# Exploring a minibinder for a DUF4274 domain-containing protein

Our target was a DUF4274 domain-containing protein from Rhodobacterales.

Target sequence: MLAIVHKDWIAMAPERQITLLKKLKPEMLCSFVRRIDPANIDISVVRWIAARQELDLGTALTLFFAFQPGRWNLLPRDSFPEDIRARCAVIDVLCQRINCGFYLPIATRRMDDPTVVTDWLKKQRDDAGIGRRGRWVFDAAILAPMTAAKKDRPTGGRIGARPGFIQGLFTPLYVSNRS

Starting minibinder: DDDYVMFVFKDEKTGDYDFAVAKLDKITKKEAKELVKEAKKQGKPLVGIVYLDDNKLYDAKNFDDFVDKYLKD

Computed backbone of the complex, before any changes:
């Protein structure tokens, strides 16, 4: 049963994936986006997701960091294979839209781990201090709502576990792996 | 062209959502009921069904209507 369910998402054409995602309520879409690995999703679907006004700032940043942009941030643009360039173009759009306020901050949908944001901003400042500028530079004032530590979350292995799975009901095929 | 359905579950502990996608002709009424029952047992009740060819919103309250209308034995 479970293998059939997860296999069917992967087998679905990108335009049909978009049609399903269009029908989700905003909070459901944002929860879905926070769970995907963009390396395992057709770039046209990710590009469509990045264009959604339903995305809050926290979700957009989560998607940005899911690309693992640190791998390419300081590398020469000419050094990339075409598939990596296409992915970096989506990261460019995410960064630009974040900086222009396209995605609104929502108090109940912050970063699950705000240290991802504060570490990026620290590296950005350190690079600027030695005259170095990465490809994706954020306005720190725009990211400020996403740097606050979460207070008093109930206990949960949220950091050490992926709570988006029903044990035995979902495969990791459409959900990102941290490694 | 194949038809697809997405089941949406809510984790009651975290407030996050989980998703399961199936081809309509590859999931039976029994399998869909078992999926929803098992998800509820795990604290993740069904809160939505998204179907490509129907704009009606389905959830736990009308799950049986969806199953009876679209899924096979």
């Amino acid at each position: 049963m479970l293998a059939i369910v997860h296999k069917d998402w992967i087998a679905m054409a990108p335009e049909r994936q978009i049609t399903l995602l269009k029908k989700l309520k905003p909070e459901m879409l944002c929860s879905f986006v926070r769970r995907i690995d963009p390396a395992n999703i057709d770039i046209s679907v990710v590009r469509w997701i990045a264009a959604r006004q339903e995305l809050d700032l926290g979700t957009a940043l989560t998607l940005f960091f899911a690309f693992q942009p640190g791998r390419w941030n300081l590398l020469p643009r000419d050094s990339f294979p075409e598939d990596i360039r296409a992915r970096c173009a989506v990261i460019d759009v995410l960064c630009q839209r974040i900086n222009c306020g396209f995605y609104l901050p929502i108090a109940t949908r912050r970063m699950d781990d705000p240290t991802v944001v504060t570490d990026w901003l620290k590296k950005q400042r350190d690079d600027a201090g030695i005259g170095r500028r990465g490809r994706w530079v954020f306005d720190a004032a725009i990211l400020a709502p996403m740097t606050a530590a979460k207070k008093d979350r109930p206990t949960g292995g949220r950091i050490g576990a992926r709570p988006g799975f029903i044990q035995g009901l979902f495969t990791p095929l459409y959900v990102s792996n941290r490694s | 062209d194949d038809d697809y359905v997405m089941f949406v579950f809510k984790d009651e502990k975290t407030g996050d959502y989980d998703f399961a996608v199936a081809k309509l002709d590859k999931i039976t009424k029994k399998e869909a009921k078992e999926l929803v029952k098992e998800a509820k047992k795990q604290g993740k009740p069904l809160v939505g069904i998204v179907y490509l060819d129907d704009n009606k919103l389905y959830d736990a309250k009308n799950f049986d209507d969806f199953v009876d209308k679209y899924l096979k034995d």

Every structure and every effect on binding described here came from a structure prediction model, and none was measured at the bench.

## Round 1: V8Y/Y17F/F19N

We began on the binder's first two strands. V8 rested against target M28, and F19 against target L24, S31 and F32. Binder Y17 touched target E27, M28 and S31, with backbone hydrogen bonds to S31 and R35.

The variant ranked far lower, and no reliable complex emerged. Putting a small polar amide against a largely hydrophobic patch was a plausible cause, though the other replacements could have contributed.

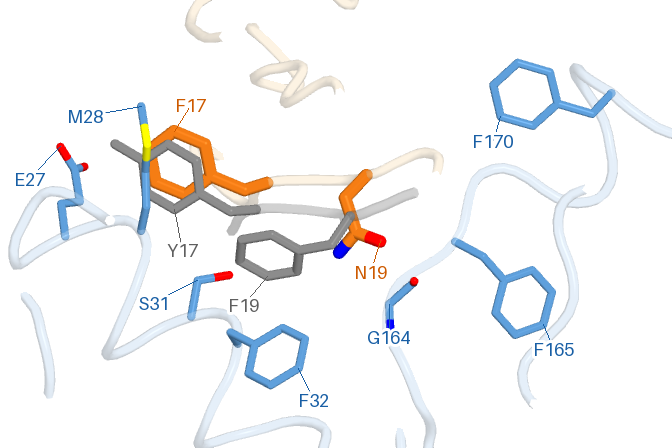
Y17F and F19N near target E27, M28, S31 and F32, with old side chains gray, new ones orange and target residues blue. Only one of the repeated predictions is pictured each time, with dashes for its possible hydrogen bonds; the text follows the consensus of the predictions, so the two can differ.

## Round 2: Y17N/A20H/Y51D

This time Y17 traded its ring for an amide. Nearby on strand 2, A20 grazed target V5, while Y51 on strand 3 made a backbone hydrogen bond to target K23.

Predicted affinity fell steeply. The binder could not be placed with confidence, so losing the ring beside target M28 was only one possible explanation.

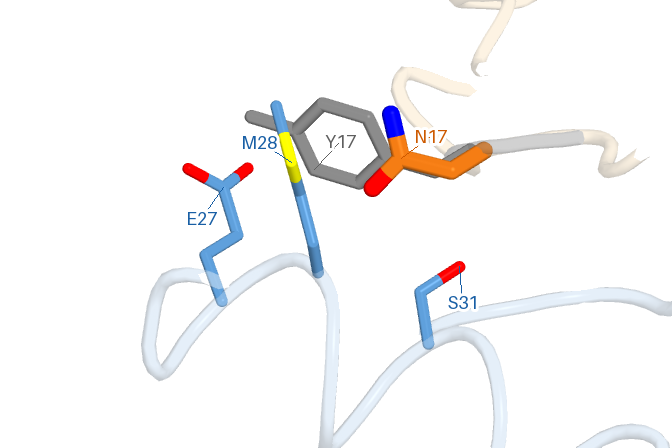
Y17N beside target E27, M28 and S31.

## Round 3: D1S/K26N/L57V

At the binder's tip, D1 formed a salt bridge with target R16. Neither K26, in a loop, nor L57, on strand 4, had a lasting target contact.

This variant ranked higher and became the working design. N26 now touched target I4 and D8, hydrogen bonding to the latter, and V57 leaned on target K23. Those gains may have outweighed losing both the salt bridge and binder N55's hydrogen bond to target K23.

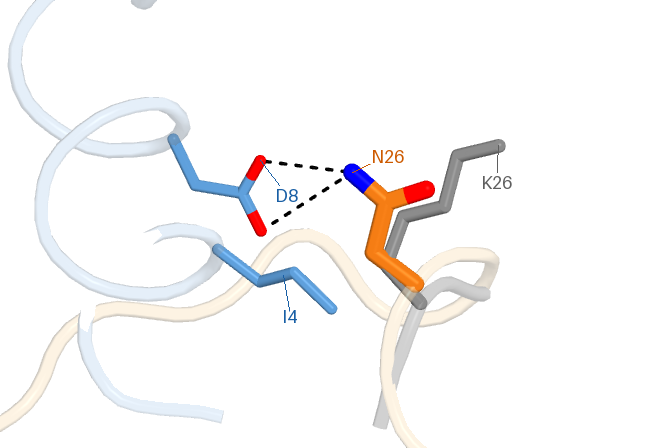
K26N with target I4 and D8.

## Round 4: V8F/F9L/K23R

Back on strand 1, V8 lay against target M28 and F9 against target F170. The binder's own K23, on strand 2, made a backbone hydrogen bond to target D8.

The result was expected to be a much weaker binder, with no dependable placement. Perhaps a ring at position 8 crowded target M28, which would also have fitted the tyrosine in round 1.

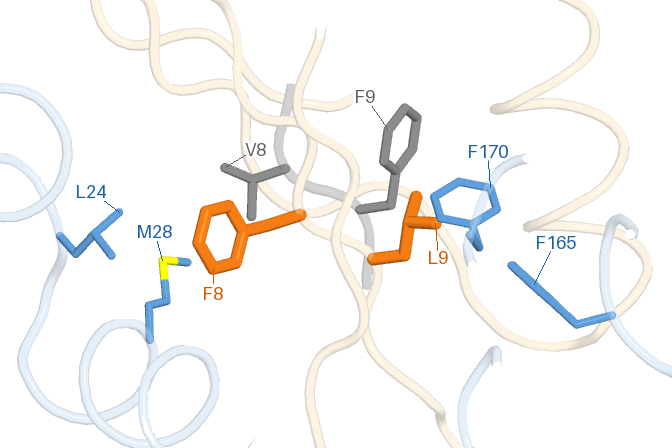
V8F and F9L among target L24, M28, F165 and F170.

## Round 5: Y4R/V21Y/N26R

Here Y4, on strand 1, covered target D8 and M12, and V21, on strand 2, met target W9. Loop residue N26 held its hydrogen bond to target D8.

The design ranked far lower and lacked a convincing bound arrangement. You might have expected arginines to suit an aspartate, but any attraction apparently failed to offset lost packing or added bulk beside target W9.

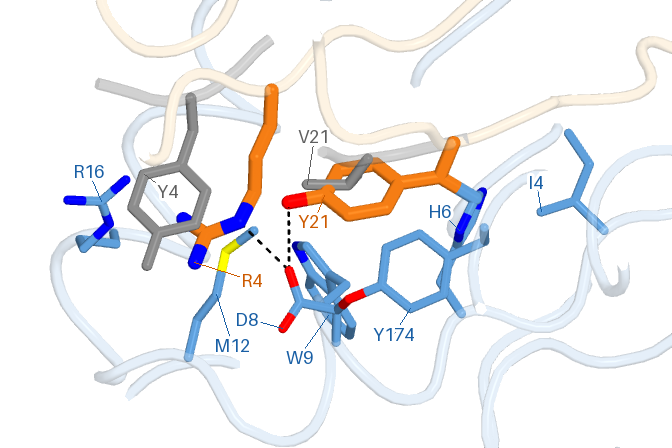
V21Y and Y4R near target D8, W9 and M12.

## Round 6: Y4N/F19Q/L35M

Two binder rings became amides: Y4, over target D8 and M12, and F19, among target L24, M28, S31 and F32. On helix 1, L35 touched target F170.

Predicted affinity fell sharply, leaving no trustworthy contacts to inspect. Stripping aromatic surface from two patches seemed a likelier cause than exchanging leucine for methionine.

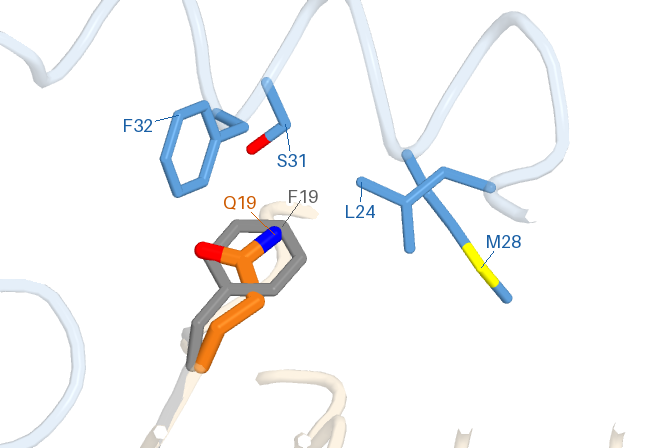
F19Q, overlaid on the earlier pose, with target L24, M28, S31 and F32.

## Round 7: F19L/V21A/Q42Y

What about smaller hydrophobic side chains on strand 2? F19 sat in the patch around target F32, and V21 against target W9. On helix 1, Q42, which became tyrosine, only brushed target I166 and L169.

The variant ranked lower. In a shifted pose, L19 reached only target L24 and F32, A21 retained target W9, and Y42 found target F165. Contacts changed elsewhere too, but thinner packing along strand 2 offered a reasonable explanation.

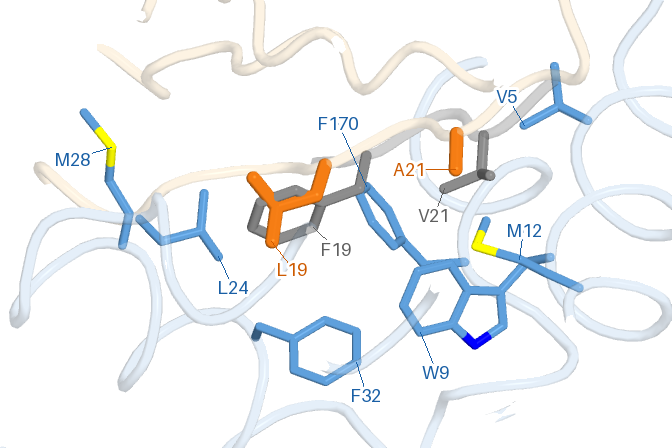
F19L and V21A facing target W9, L24, M28 and F32.

## Round 8: F19L/A22S/A39L

Leucine again replaced F19 beside target F32, in different company. A22, on strand 2, skimmed target D8, and A39, on helix 1, had no regular partner.

Predicted affinity fell. The binder moved, with S22 hydrogen bonding to target D8 and L39 reaching target F170, but L19 kept only target F32. Together, the leucine variants suggested that this patch preferred phenylalanine's broader face.

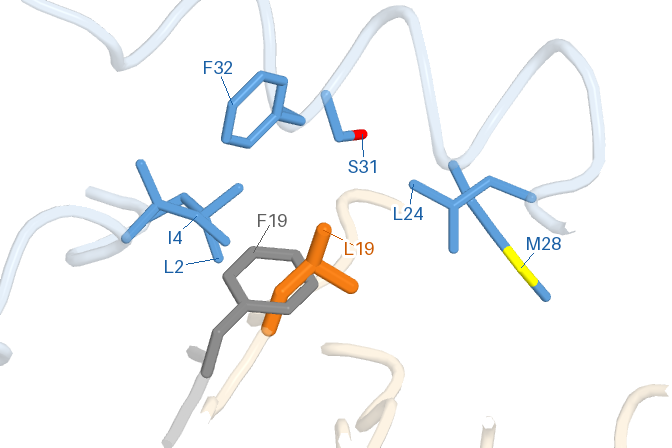
F19L near target L24, M28, S31 and F32.

## Round 9: D2E/V8I/D53I

Loop residue D2 made a backbone hydrogen bond to target R16. V8 contacted target M28 from strand 1, and D53, on strand 3, scarcely reached target K23.

Predicted affinity rose, and all three replacements entered the working design. E2 and I8 kept their predecessors' contacts, while I53 had no steady partner. As the pose shifted, binder K23 settled against target D8, V57 reached target T19, and N55 hydrogen bonded to target R16. Some contacts vanished, including binder D16's salt bridge with target R35. Isoleucine may have fitted target M28 better, but its share could not be separated.

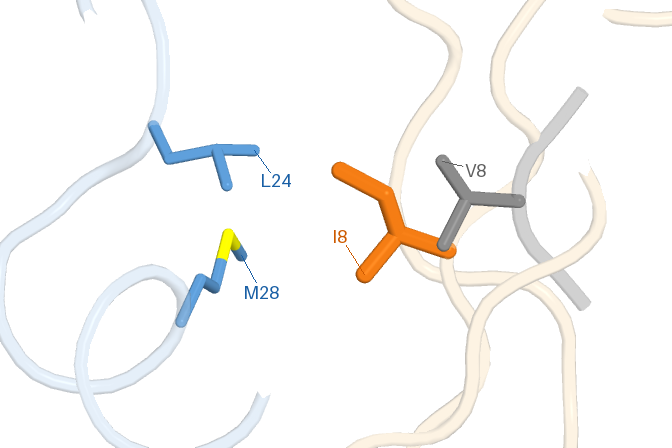
V8I beside target L24 and M28.

## Round 10: Y17F/F19W/E31S

On strand 2, Y17 lay along target E27, M28 and S31, and F19 along target M28, S31 and F32. Both stayed aromatic. E31, on helix 1, had no persistent contact.

This design ranked far lower. F17 kept its packing but lost the backbone hydrogen bond to target R35, W19 touched only target F32, and binder S31 grazed target M1. Binder L52 also left target T19 and L20. Tryptophan may have been too bulky, although the missing tyrosine hydroxyl could also have mattered.

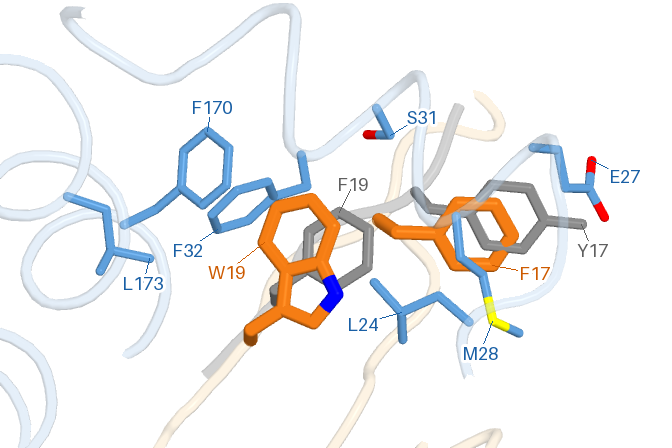
F19W and Y17F with target E27, M28, S31 and F32.

## Round 11: E2D/E31R/E38Q

Three binder glutamates changed. E2, in the opening loop, had a backbone hydrogen bond to target R16, whereas E31 and E38, on helix 1, had no stable partners.

The ranking hardly moved, so the working design stayed. D2 preserved the bond, R31 reached target M1, and Q38 remained free. The pose shifted and N26 regained target I4, but these additions apparently counted for little.

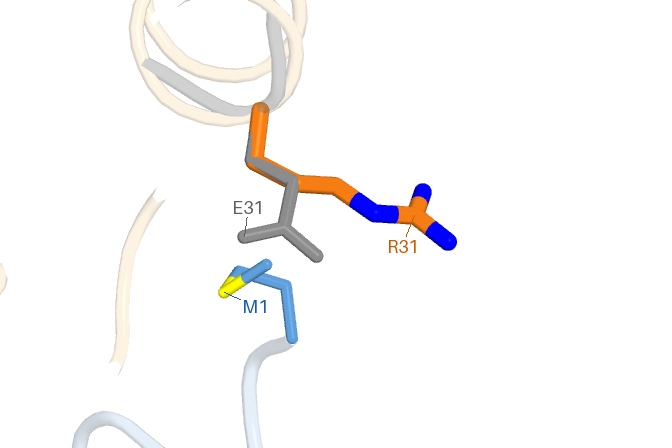
E31R beside target M1, with the old binder overlaid on the new pose.

## Round 12: A22S/Q42N/N55D

A22 lightly touched target D8 from strand 2, and Q42, on helix 1, had no steady contact. Loop residue N55 hydrogen bonded to target R16.

Predicted affinity was essentially unchanged, and nothing was carried forward. S22 gained a hydrogen bond to target D8, D55 formed a salt bridge with target R16, and N42 stayed unengaged. Polar groups give up water when they pair, which may have cancelled the benefit.

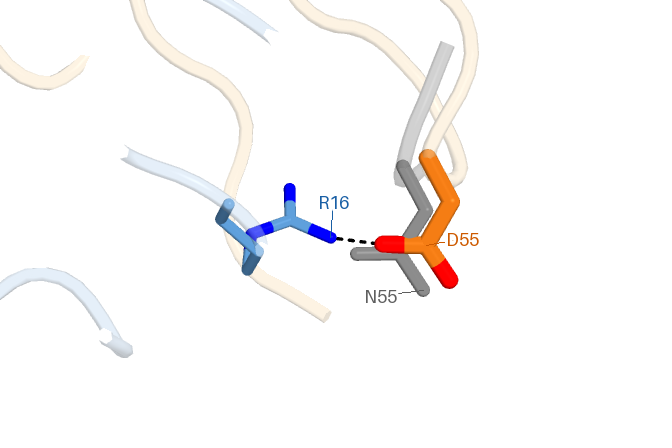
N55D with target R16.

## Round 13: V21K/Q42K/V47M

We returned to V21, the strand 2 neighbor of target W9. Q42, on helix 1, still lacked a partner, and V47, on strand 3, just reached target M28.

The variant was expected to be a far weaker binder, and its placement was uncertain. A long, charged lysine probably suited the space beside target W9 poorly, as the bulky tyrosine may have done earlier.

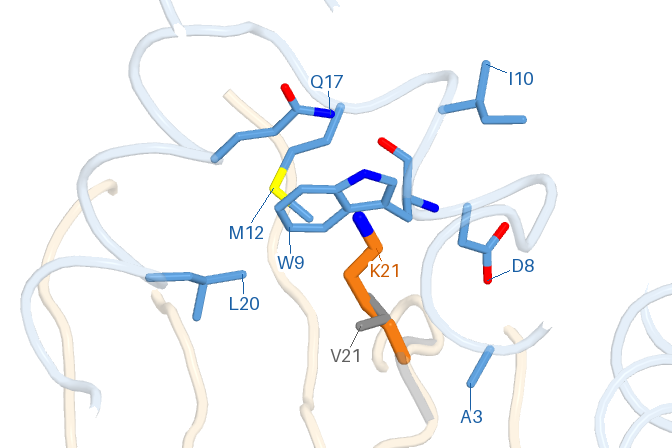
V21K, overlaid on the earlier pose, near target D8, W9, M12 and L20.

## Round 14: N26Q/K44G/V57I

In the binder's loops, N26 hydrogen bonded to target D8, and K44 had no consistent contact. V57, on strand 4, rested on target T19, L20 and K23.

The variant ranked about level and was set aside. Q26 let go of target D8, while I57 kept valine's partners. In the shifted pose, binder F9 and D11 met target F165 and G44 brushed it, but L52 lost target T19 and L20. Gains and losses may have balanced.

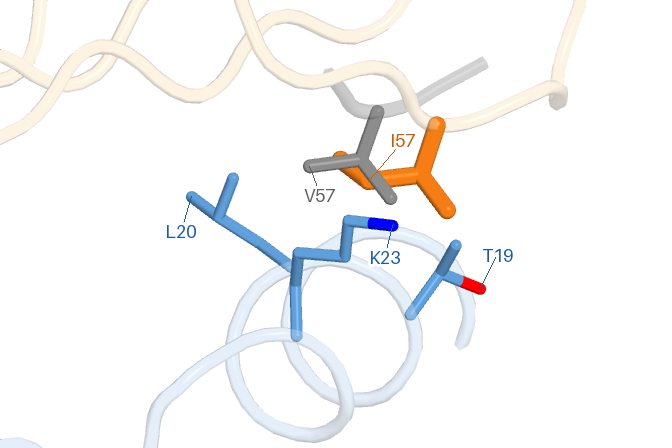
V57I against target T19, L20 and K23.

## Round 15: M6D/A39T/L52D

M6, on strand 1, nestled against target L24 and F32. L52, on strand 3, lay across target R16, T19 and L20, while A39, on helix 1, had no regular contact.

Predicted affinity fell a long way, and no credible complex appeared. Burying carboxylates against hydrophobic side chains was probably too costly, even with target R16 nearby.

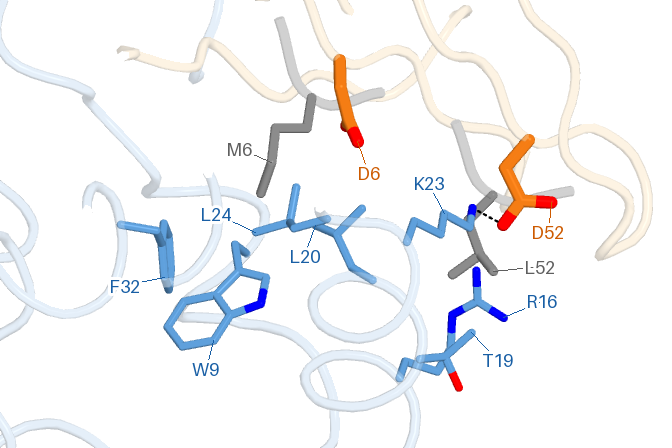
L52D and M6D among target R16, T19, L20, L24 and F32.

## Round 16: D3S/Y4K/F19S

Loop residue D3 made glancing contact with target R16. On the strands, Y4 covered target D8 and M12, and F19 covered target M28, S31 and F32.

The design ranked much lower, without a reliable pose. As in round 6, removing both rings was the likely problem, though their separate contributions remained unknown.

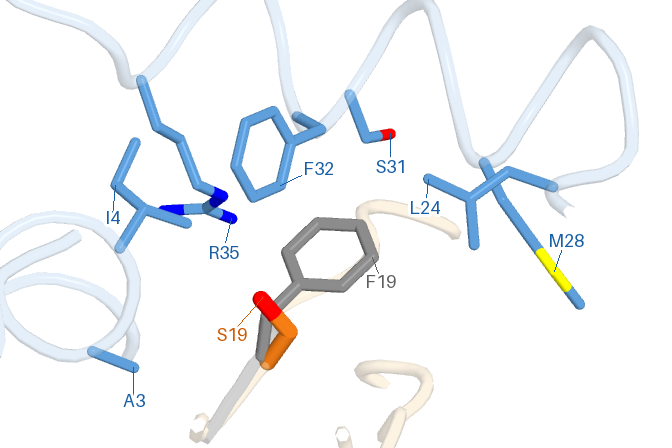
F19S, overlaid on the earlier pose, near target M28, S31 and F32.

## Round 17: I8Q/A22V/A39K

I8 sat against target M28 from strand 1. A22, on strand 2, grazed target D8, and A39, on helix 1, remained unpartnered.

Predicted affinity held roughly steady, and the working design was retained. Q8 still lay against target M28, V22 only skimmed target D8, and K39 found no partner. The pose shifted, with binder M6 gaining target L20 as L52 lost it. Position 8 apparently tolerated a flexible polar side chain.

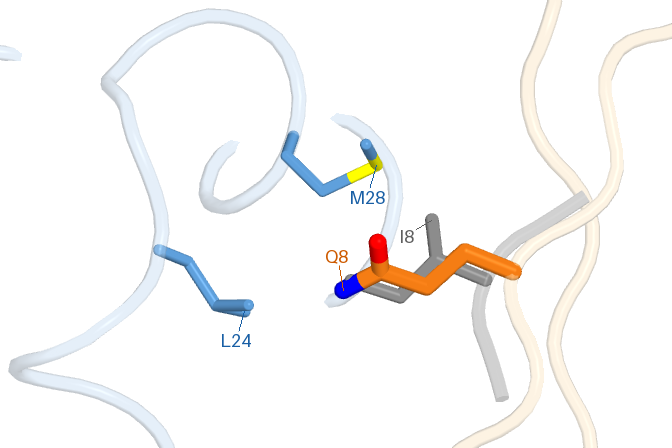
I8Q beside target L24 and M28.

## What the predictions favored

The best design came from round 9. It carried D1S/D2E/V8I/K26N/D53I/L57V, ranked higher than the start, and had a confidently predicted interface.

Final sequence: SEDYVMFIFKDEKTGDYDFAVAKLDNITKKEAKELVKEAKKQGKPLVGIVYLIDNKVYDAKNFDDFVDKYLKD

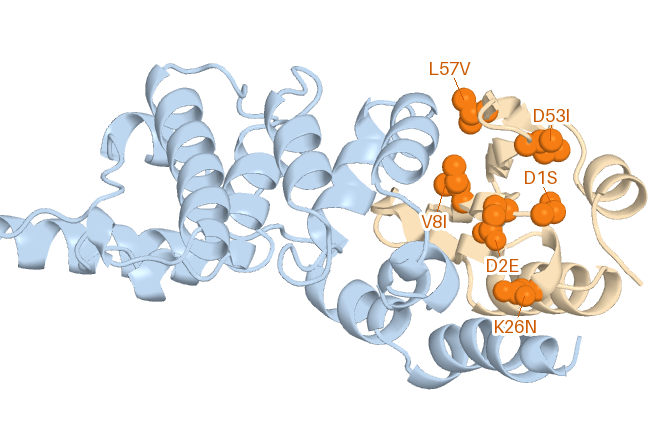
The whole final complex, with the target pale blue, the binder pale orange, and side chains that differ from the start as orange spheres.

So what did this target want? Because replacements always came in groups, each preference was an inference. The predictions favored a closely fitted, largely hydrophobic sheet. Binder F19 lay against target M28, S31 and F32, flanked by M6 and Y17, with a nonaromatic residue such as I8 on target M28. Aromatic Y4 covered target D8 and M12, compact V21 met target W9, and aliphatic L52 and V57 covered target T19 and L20.

Around that sheet, binder N26 and K23 bonded to target D8, E2 and N55 to target R16, D18 to target R35, and D59 to target K23. Adding further polar pairs brought no clear predicted gain.

The predictions disfavored designs that shrank, enlarged or made polar the side chain at binder position 19, replaced Y4 or Y17, or put a ring at position 8. They also argued against bulk or charge at position 21, and against acids at positions 6 and 52.